Reading a nanobody interface on a PqqD family protein

The target is a PqqD family protein from Nocardioides, possibly a single domain of it, and the starting binder is a nanobody.

Target sequence: MTALARRTSVLHVGDAARVVLLDLDDAAHPPRILTGPAAEIWAAVDGRRSLADVTQEVAEAFGAPVDEVADDVSAFVATLLREGLLQEVA

Starting nanobody: QVQLQESGGGLVQAGGSLRLSCAASGGTRLIKNLAWFRQAPGKAREFAAGIDWKGGSTDYEDSVKGRFTISRDNAKNTMYLQMNSLKPEDTAVYYCAAKMKLTINEGYDEDNFSYWGKGTQVTVSS

Modelled complex:
Amino acid sequence: MTALARRTSVLHVGDAARVVLLDLDDAAHPPRILTGPAAEIWAAVDGRRSLADVTQEVAEAFGAPVDEVADDVSAFVATLLREGLLQEVA
Amino acid sequence: QVQLQESGGGLVQAGGSLRLSCAASGGTRLIKNLAWFRQAPGKAREFAAGIDWKGGSTDYEDSVKGRFTISRDNAKNTMYLQMNSLKPEDTAVYYCAAKMKLTINEGYDEDNFSYWGKGTQVTVSS
Repeated sequence: MTALARRTSVLHVGDAARVVLLDLDDAAHPPRILTGPAAEIWAAVDGRRSLADVTQEVAEAFGAPVDEVADDVSAFVATLLREGLLQEVA
Repeated sequence: QVQLQESGGGLVQAGGSLRLSCAASGGTRLIKNLAWFRQAPGKAREFAAGIDWKGGSTDYEDSVKGRFTISRDNAKNTMYLQMNSLKPEDTAVYYCAAKMKLTINEGYDEDNFSYWGKGTQVTVSS
């Protein structure tokens, strides 16, 4: 089971409602902005929660079955991983 | 997963009106915005009108403002585009698109929309 953590090169300013991300390893990229549930996911990632854990939390927050949100959560996390904003940890 | 189905397109004379519909199904609780994009022959697809699904605030591209009205019926999970005073330059394929709440970008840029309908043709003759 793989946990998700923020990459240490990424500065973040904000809270669970709105957060601005700046990747110091890619400073030419404009800052990224997460709002709403996207910001809540960023705030919740702690090096201990897996994709399955995050998916369950999103499902509970929206009052929706896990299978209704799973593809969207997986795609969002995949984007954060691909963009170097999150990393997988063991 | 969100599925989007457009209807209501067709052929109409300049000055006429059409009403497009977009029915959404599946994981609609995660929709942030629905929008209409259009692609005229030989041109890039471009934003026409958008609506914030929960709050109902609307936005329009300048060339359609005052002529097009976007609306929603959340009980039916359906968005509408009322198109009045149609011009030949409104001829295009009109696409319904959904922007999800889980995104890292804001605004109505095409790249922010994850789900798309197949499109419906609108042809305005002079």

Residues are numbered sequentially along each chain, without an antibody numbering scheme. All structures and binding outcomes here are computed predictions, and none is measured in an assay.

The starting design sits mainly through CDR3 and CDR1. In CDR3, Leu102 lies against target Pro37, Ile41, Asp72, Val73 and Phe76, a largely nonpolar patch formed by helices. Ile104 rests between target strand residues Arg32 and Leu34 and helical Leu80. Binder Lys101 leans on target Pro37, and binder Tyr115 hydrogen-bonds to target Asp72.

In CDR1, Arg29 forms a salt bridge with target Glu68, hydrogen-bonds to the backbone of Gly63 and touches Ala64, while Leu30 meets target Phe62, Val69 and Asp72. Framework Gln1 contacts target Asp71. Each variant changes the nanobody and is compared with the parent sequence, meaning the best design so far.

The first change is I104L, and its predicted effect on binding is unfavorable. Isoleucine sits against target Arg32, Leu34 and Leu80, whereas the leucine variant cannot be placed reliably. The two side chains are equally large and similarly greasy but branch at different carbons, so shape may matter here. The starting design stays.

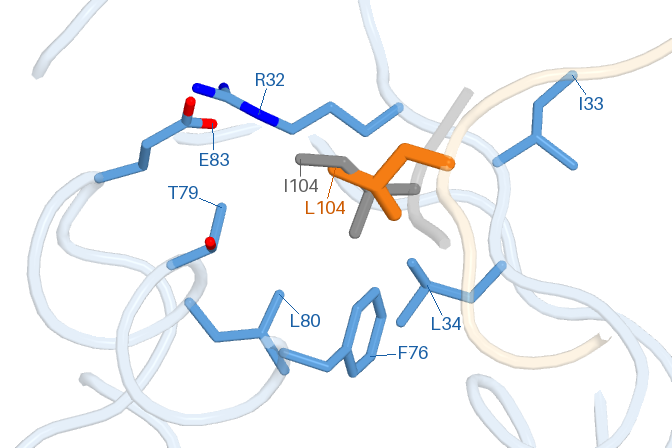
I104L beside target Arg32, Leu34 and Leu80, with the old side chain gray, the new one orange and target residues blue. Here and below, any dashes link polar atoms that lie close in one sampled model; the text counts only contacts that most of the models share.

The variant combining L30K and I104Y seems, in the prediction, to bind less strongly than the parent sequence. It puts a charge on the CDR1 residue facing target Phe62 and Val69, and a ring beside target Leu34 and Leu80. No dependable pose emerges, so neither change can be singled out, and the pair is dropped.

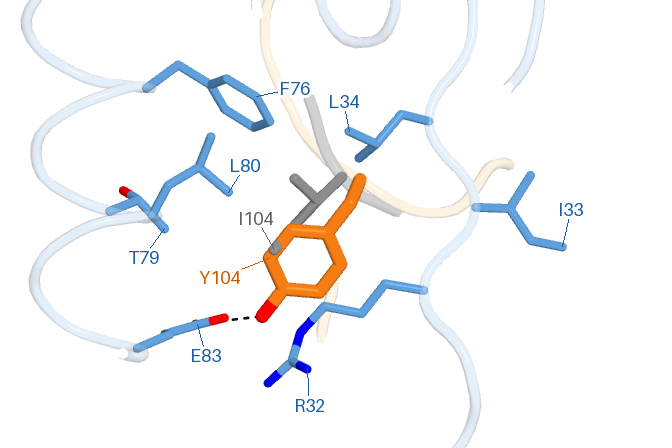
I104Y with target Arg32, Leu34, Phe76 and Leu80.

With L102F and I104Y together, predicted target engagement improves. Phe102 keeps the leucine's contacts and adds target Val69. Tyr104 keeps those of the isoleucine, reaches target Phe76 and hydrogen-bonds to Arg32 and Glu83, although binder Leu30 slips off target Asp72. The rings plausibly cover more nonpolar surface while the hydroxyl serves the charged rim. Credit belongs to the pair, and both are carried forward.

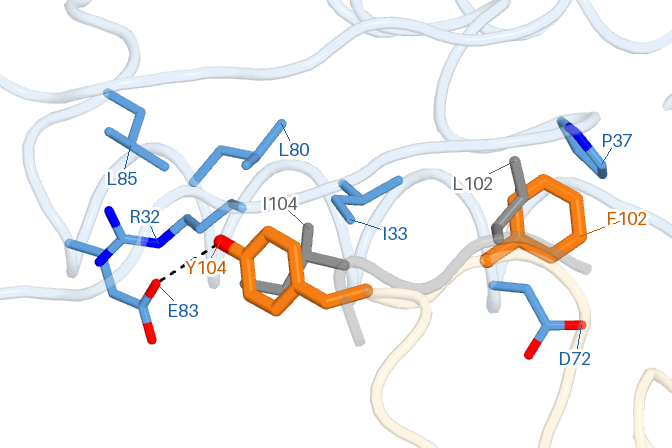
L102F and I104Y with target Arg32, Pro37, Asp72, Leu80 and Glu83.

What F102N does is sharply reduce predicted binding. The phenylalanine covers the target patch around Pro37, Ile41, Val73 and Phe76, and with asparagine the complex has no trustworthy arrangement. A small amide probably covers too little and finds few hydrogen-bond partners to repay the loss of its water. Phe102 stays.

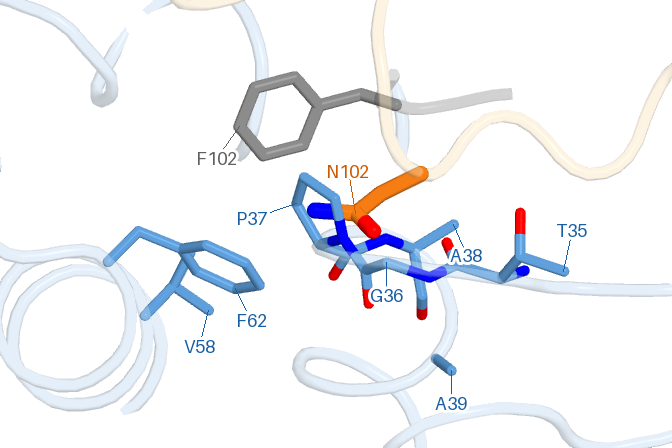
F102N laid onto the parent's pose, near target Pro37, Ala38, Val58 and Phe62.

The K101L and T103A changes together enhance predicted affinity. Leu101 retains the lysine's contact with target Pro37 and adds Phe62, both natural partners for an uncharged side chain. Position 103 only grazes the target before and after. Nearby, binder Asn105 now leans on target Thr35, and Tyr104 draws against target Glu83 while losing its hydrogen bond to Arg32. Both changes join the parent sequence, their separate contributions unknown.

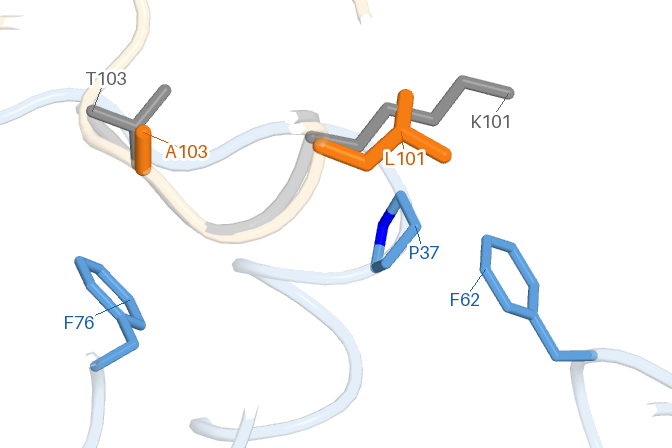
K101L and T103A with target Pro37, Phe62 and Phe76.

For Y104A, the computed effect on binding is strongly unfavorable. Tyrosine spans target Arg32, Leu34, Phe76, Thr79 and Leu80 and hydrogen-bonds to Glu83. A methyl group can do little of this, and the variant has no reliable pose. Since the change comes alone, it shows how heavily this design leans on Tyr104, which is kept.

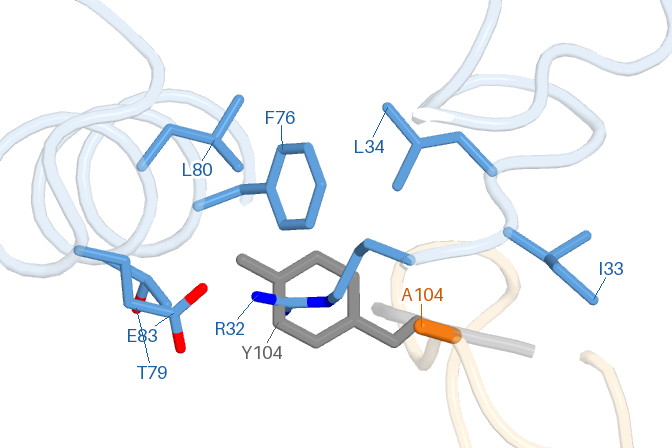
Y104A with target Arg32, Leu34, Phe76, Leu80 and Glu83.

It seems that the variant with L101W and Y104M binds far less strongly in the prediction, and its placement is uncertain. Tryptophan may crowd the spot where leucine meets target Pro37 and Phe62, while methionine lacks the ring and the hydroxyl that reaches target Glu83. Either could be responsible, and neither is kept.

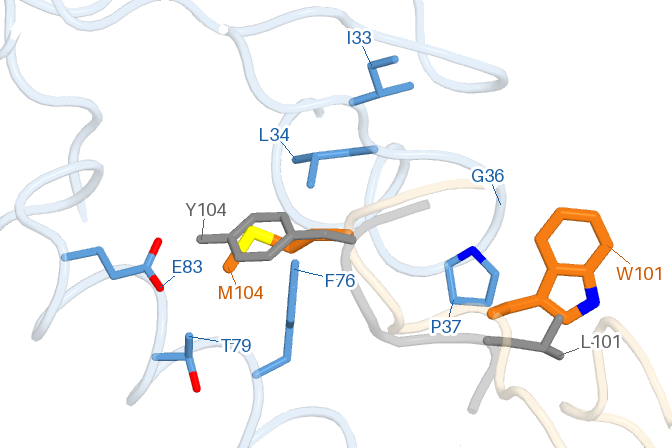
Y104M and L101W with target Leu34, Pro37, Phe76 and Glu83.

Under F102I and Y115K, modelled target engagement is reduced. Ile102 still touches target Pro37, Asp72, Val73 and Phe76 but misses Ile41, Val58 and Val69, which the longer ring reaches. Lys115, at the end of CDR3, gives up the tyrosine's hydrogen bond to target Asp72 and finds no lasting partner. Binder Tyr104 regains its bond to target Arg32, apparently too little compensation, and the parent sequence stands.

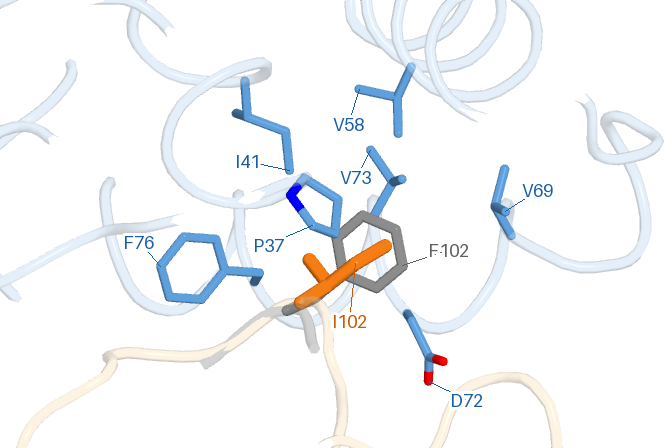
F102I with target Pro37, Ile41, Val58, Val69 and Phe76.

What A103T and Y104I do together is lower predicted binding. Thr103 remains marginal, while Ile104 holds only target Arg32, Leu34 and Leu80, giving up Phe76, Thr79 and Glu83. Binder Asn105 also loses its backbone hydrogen bond to target Ile33 and its contact with Thr35, and binder Phe102 leaves target Val69. The loop appears to loosen as a whole, and the pair is discarded.

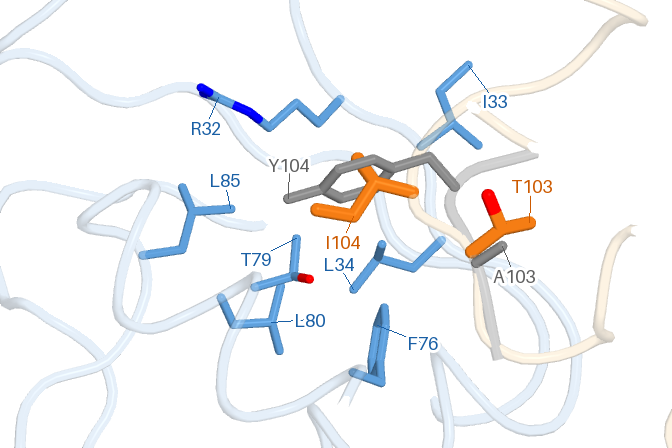
Y104I and A103T with target Arg32, Leu34, Phe76 and Leu80.

The F102L and N105A changes greatly reduce predicted affinity and leave no convincing pose. Leucine offers the helical patch less surface than phenylalanine, and alanine removes the side chain lying on target Thr35. The backbone bond from position 105 to target Ile33 does not itself require asparagine. Blame cannot be divided, and both changes are dropped.

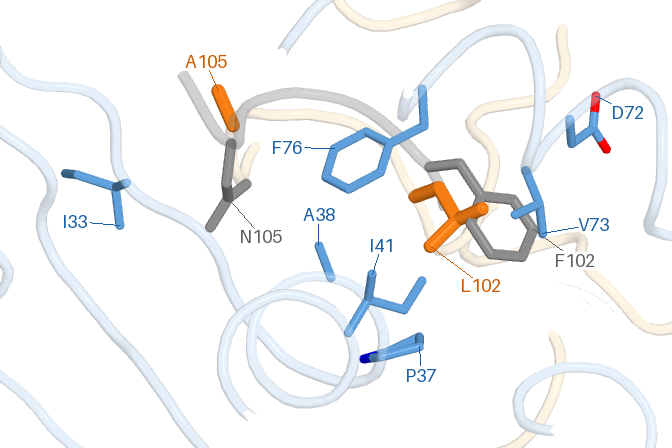
F102L and N105A with target Ile33, Pro37, Ile41 and Phe76.

For Y104H with Y115R, the expected effect on binding is strongly unfavorable. Histidine is aromatic but shorter and more polar than tyrosine, so it may bridge target Leu34, Leu80 and Glu83 poorly. Arginine could in principle pair with target Asp72, the partner of Tyr115, but no dependable pose supports that. Both tyrosines stay.

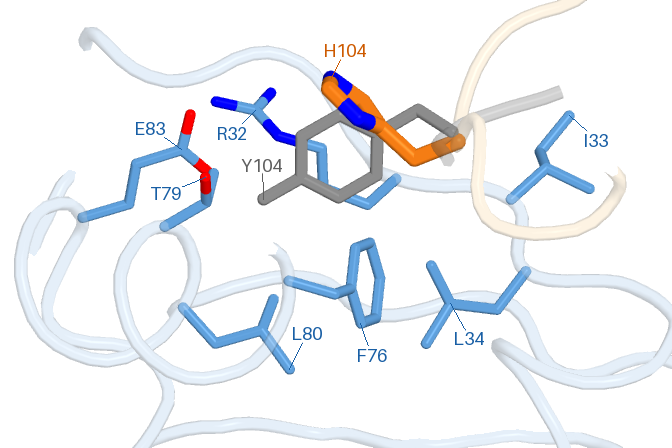
Y104H with target Leu34, Phe76, Leu80 and Glu83.

The L30K variant is predicted to bind more strongly than the parent sequence. Leucine here touches only target Phe62, whereas lysine lies along Glu68 and Asp72, hydrogen-bonding to the Glu68 backbone and forming a salt bridge with Asp72. Binder Asn105 gains a hydrogen bond to target Thr35, though Phe102 leaves target Ile41 and Val58, and Tyr115 releases Asp72. A positive charge seems to suit this acidic helix, and Lys30 is kept. Its earlier setback alongside I104Y, with a different CDR3, suggests that the benefit depends on context.

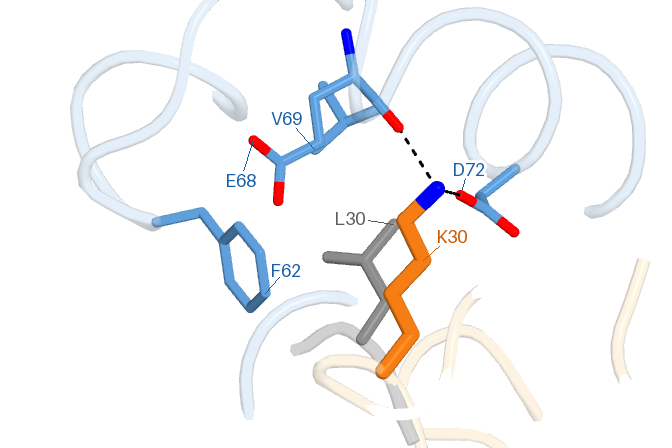
L30K with target Phe62, Glu68, Val69 and Asp72.

With K30M and Y104L, predicted target engagement falls steeply. Met30 trades the lysine's polar bonds for nonpolar contact with target Pro37, Phe62 and Val69. Leu104 reaches only target Phe76 and Leu80, and binder Asn105 loses its backbone bond to target Ile33. Added greasy contact evidently does not make up for these losses, and neither change survives.

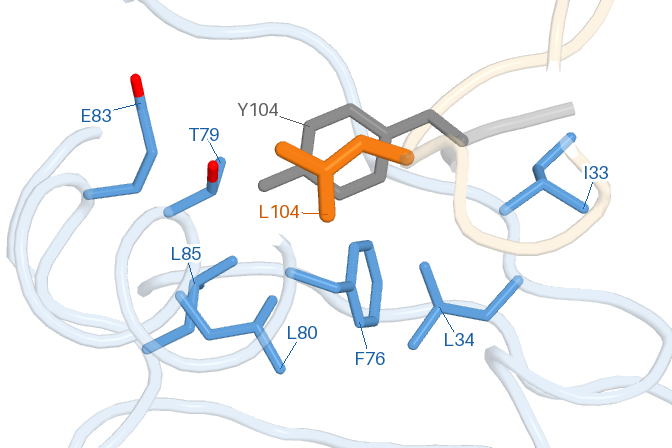
Y104L with target Leu34, Phe76, Leu80 and Glu83.

What A103T and Y104I do, now alongside Lys30, is cut predicted binding sharply. Thr103 again only brushes the target. Ile104 meets target Arg32, Leu34, Phe76 and Leu80 but not Thr79 or Glu83. Hydrogen bonds from binder Lys30 to target Glu68 and from binder Asn105 to target Thr35 also disappear, so the disturbance extends into CDR1. The parent sequence is unchanged.

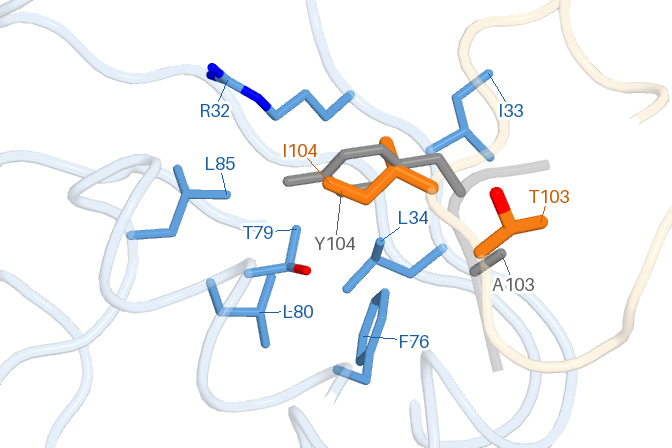
Y104I and A103T with target Arg32, Leu34, Thr79 and Leu80.

The G55D and E106Y changes jointly enhance predicted affinity. Position 55, in CDR2, makes no lasting target contact with either residue. In CDR3, Glu106 touches target Ile33 and hydrogen-bonds to its backbone, while Tyr106 gives up that bond and lies against both Arg32 and Ile33. A broad ring along the strand is a plausible explanation, but an indirect contribution from Asp55 cannot be excluded. Both are carried forward.

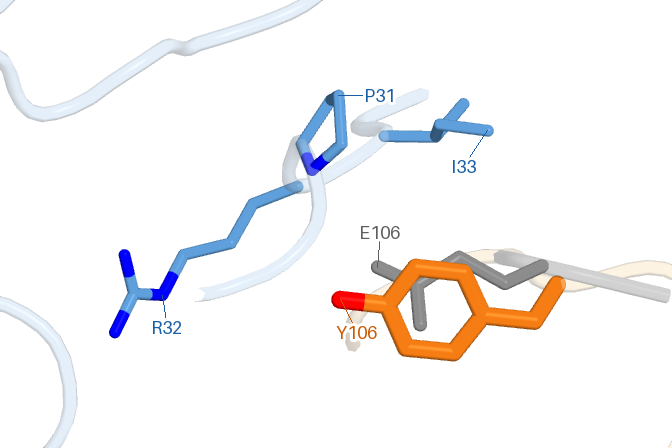
E106Y with target Pro31, Arg32 and Ile33.

For Y106T, the predicted effect on binding is unfavorable. Threonine only skims target Pro31, Arg32 and Ile33, and binder Asn105 no longer rests on target Thr35, although Tyr104 picks up target Leu85. This single change supports the idea that the ring's coverage of the strand is useful, and Tyr106 stays.

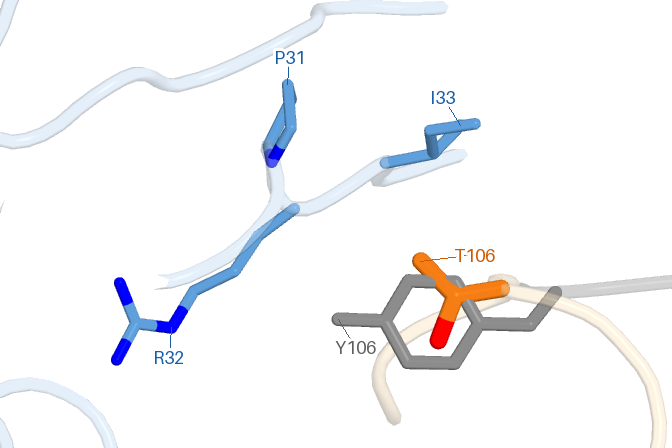
Y106T with target Pro31, Arg32 and Ile33.

It seems that the Y104I variant binds far less strongly than the parent sequence in the prediction. Isoleucine keeps target Arg32, Leu34 and Phe76 but loses Thr79, Leu80 and Glu83. Binder Asn105 loses its hydrogen bond to target Thr35, and contacts at binder positions 30 and 102 shift too. With Ala103 untouched, the loss traces to position 104, where tyrosine's reach and hydroxyl probably both matter. The change is not kept.

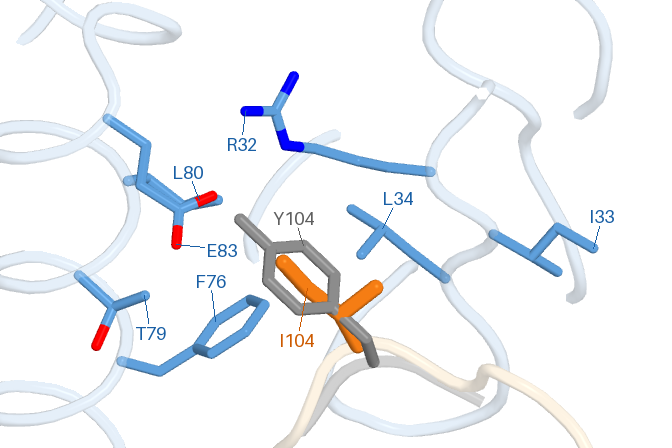
Y104I with target Arg32, Leu34, Thr79, Leu80 and Glu83.

The best design overall carries L30K, G55D, K101L, L102F, T103A, I104Y and E106Y. It is predicted to bind far better than the start, with a confidently modelled interface.

Final nanobody: QVQLQESGGGLVQAGGSLRLSCAASGGTRKIKNLAWFRQAPGKAREFAAGIDWKDGSTDYEDSVKGRFTISRDNAKNTMYLQMNSLKPEDTAVYYCAAKMLFAYNYGYDEDNFSYWGKGTQVTVSS

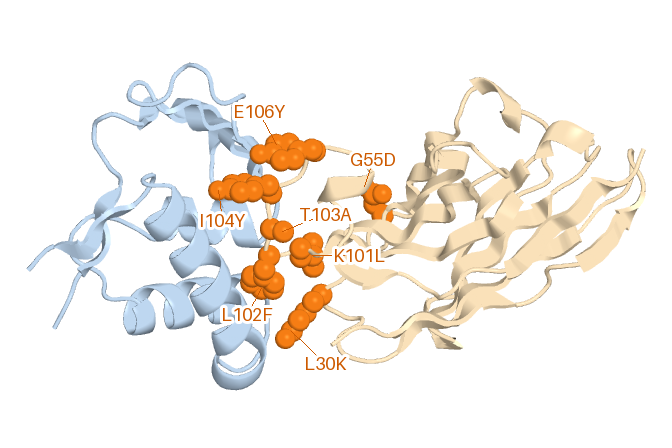
The whole final complex, with the target pale blue, the binder pale orange and side chains that differ from the start as orange spheres.

On this target, the predictions favor a CDR3 with aromatic side chains at its center. Binder position 102 suits phenylalanine, finally lying against target Pro37, Phe62, Val69, Asp72 and Val73, with Leu101 beside it on Pro37 and Phe62. Position 104 suits tyrosine, which spans from the target strand at Arg32 and Leu34 to the helix at Phe76, Thr79 and Leu80 and hydrogen-bonds to Glu83. Binder Asn105 bonds to target Thr35 and the Ile33 backbone, and Tyr106 covers target Arg32 and Ile33.

With that CDR3 in place, the predictions favor positive charge in CDR1, where Arg29 pairs with target Glu68 and Lys30 with target Asp72. Binder Ala103 and Asp55 have no separately demonstrated role. The predictions disfavor a small polar residue at binder position 102, alanine or isoleucine in place of Tyr104, and threonine in place of Tyr106. Shorter aliphatic residues at 102, tryptophan at 101, methionine at 30, alanine at 105, histidine or methionine at 104 and positive charge at 115 also merit caution, though each appears only alongside another change.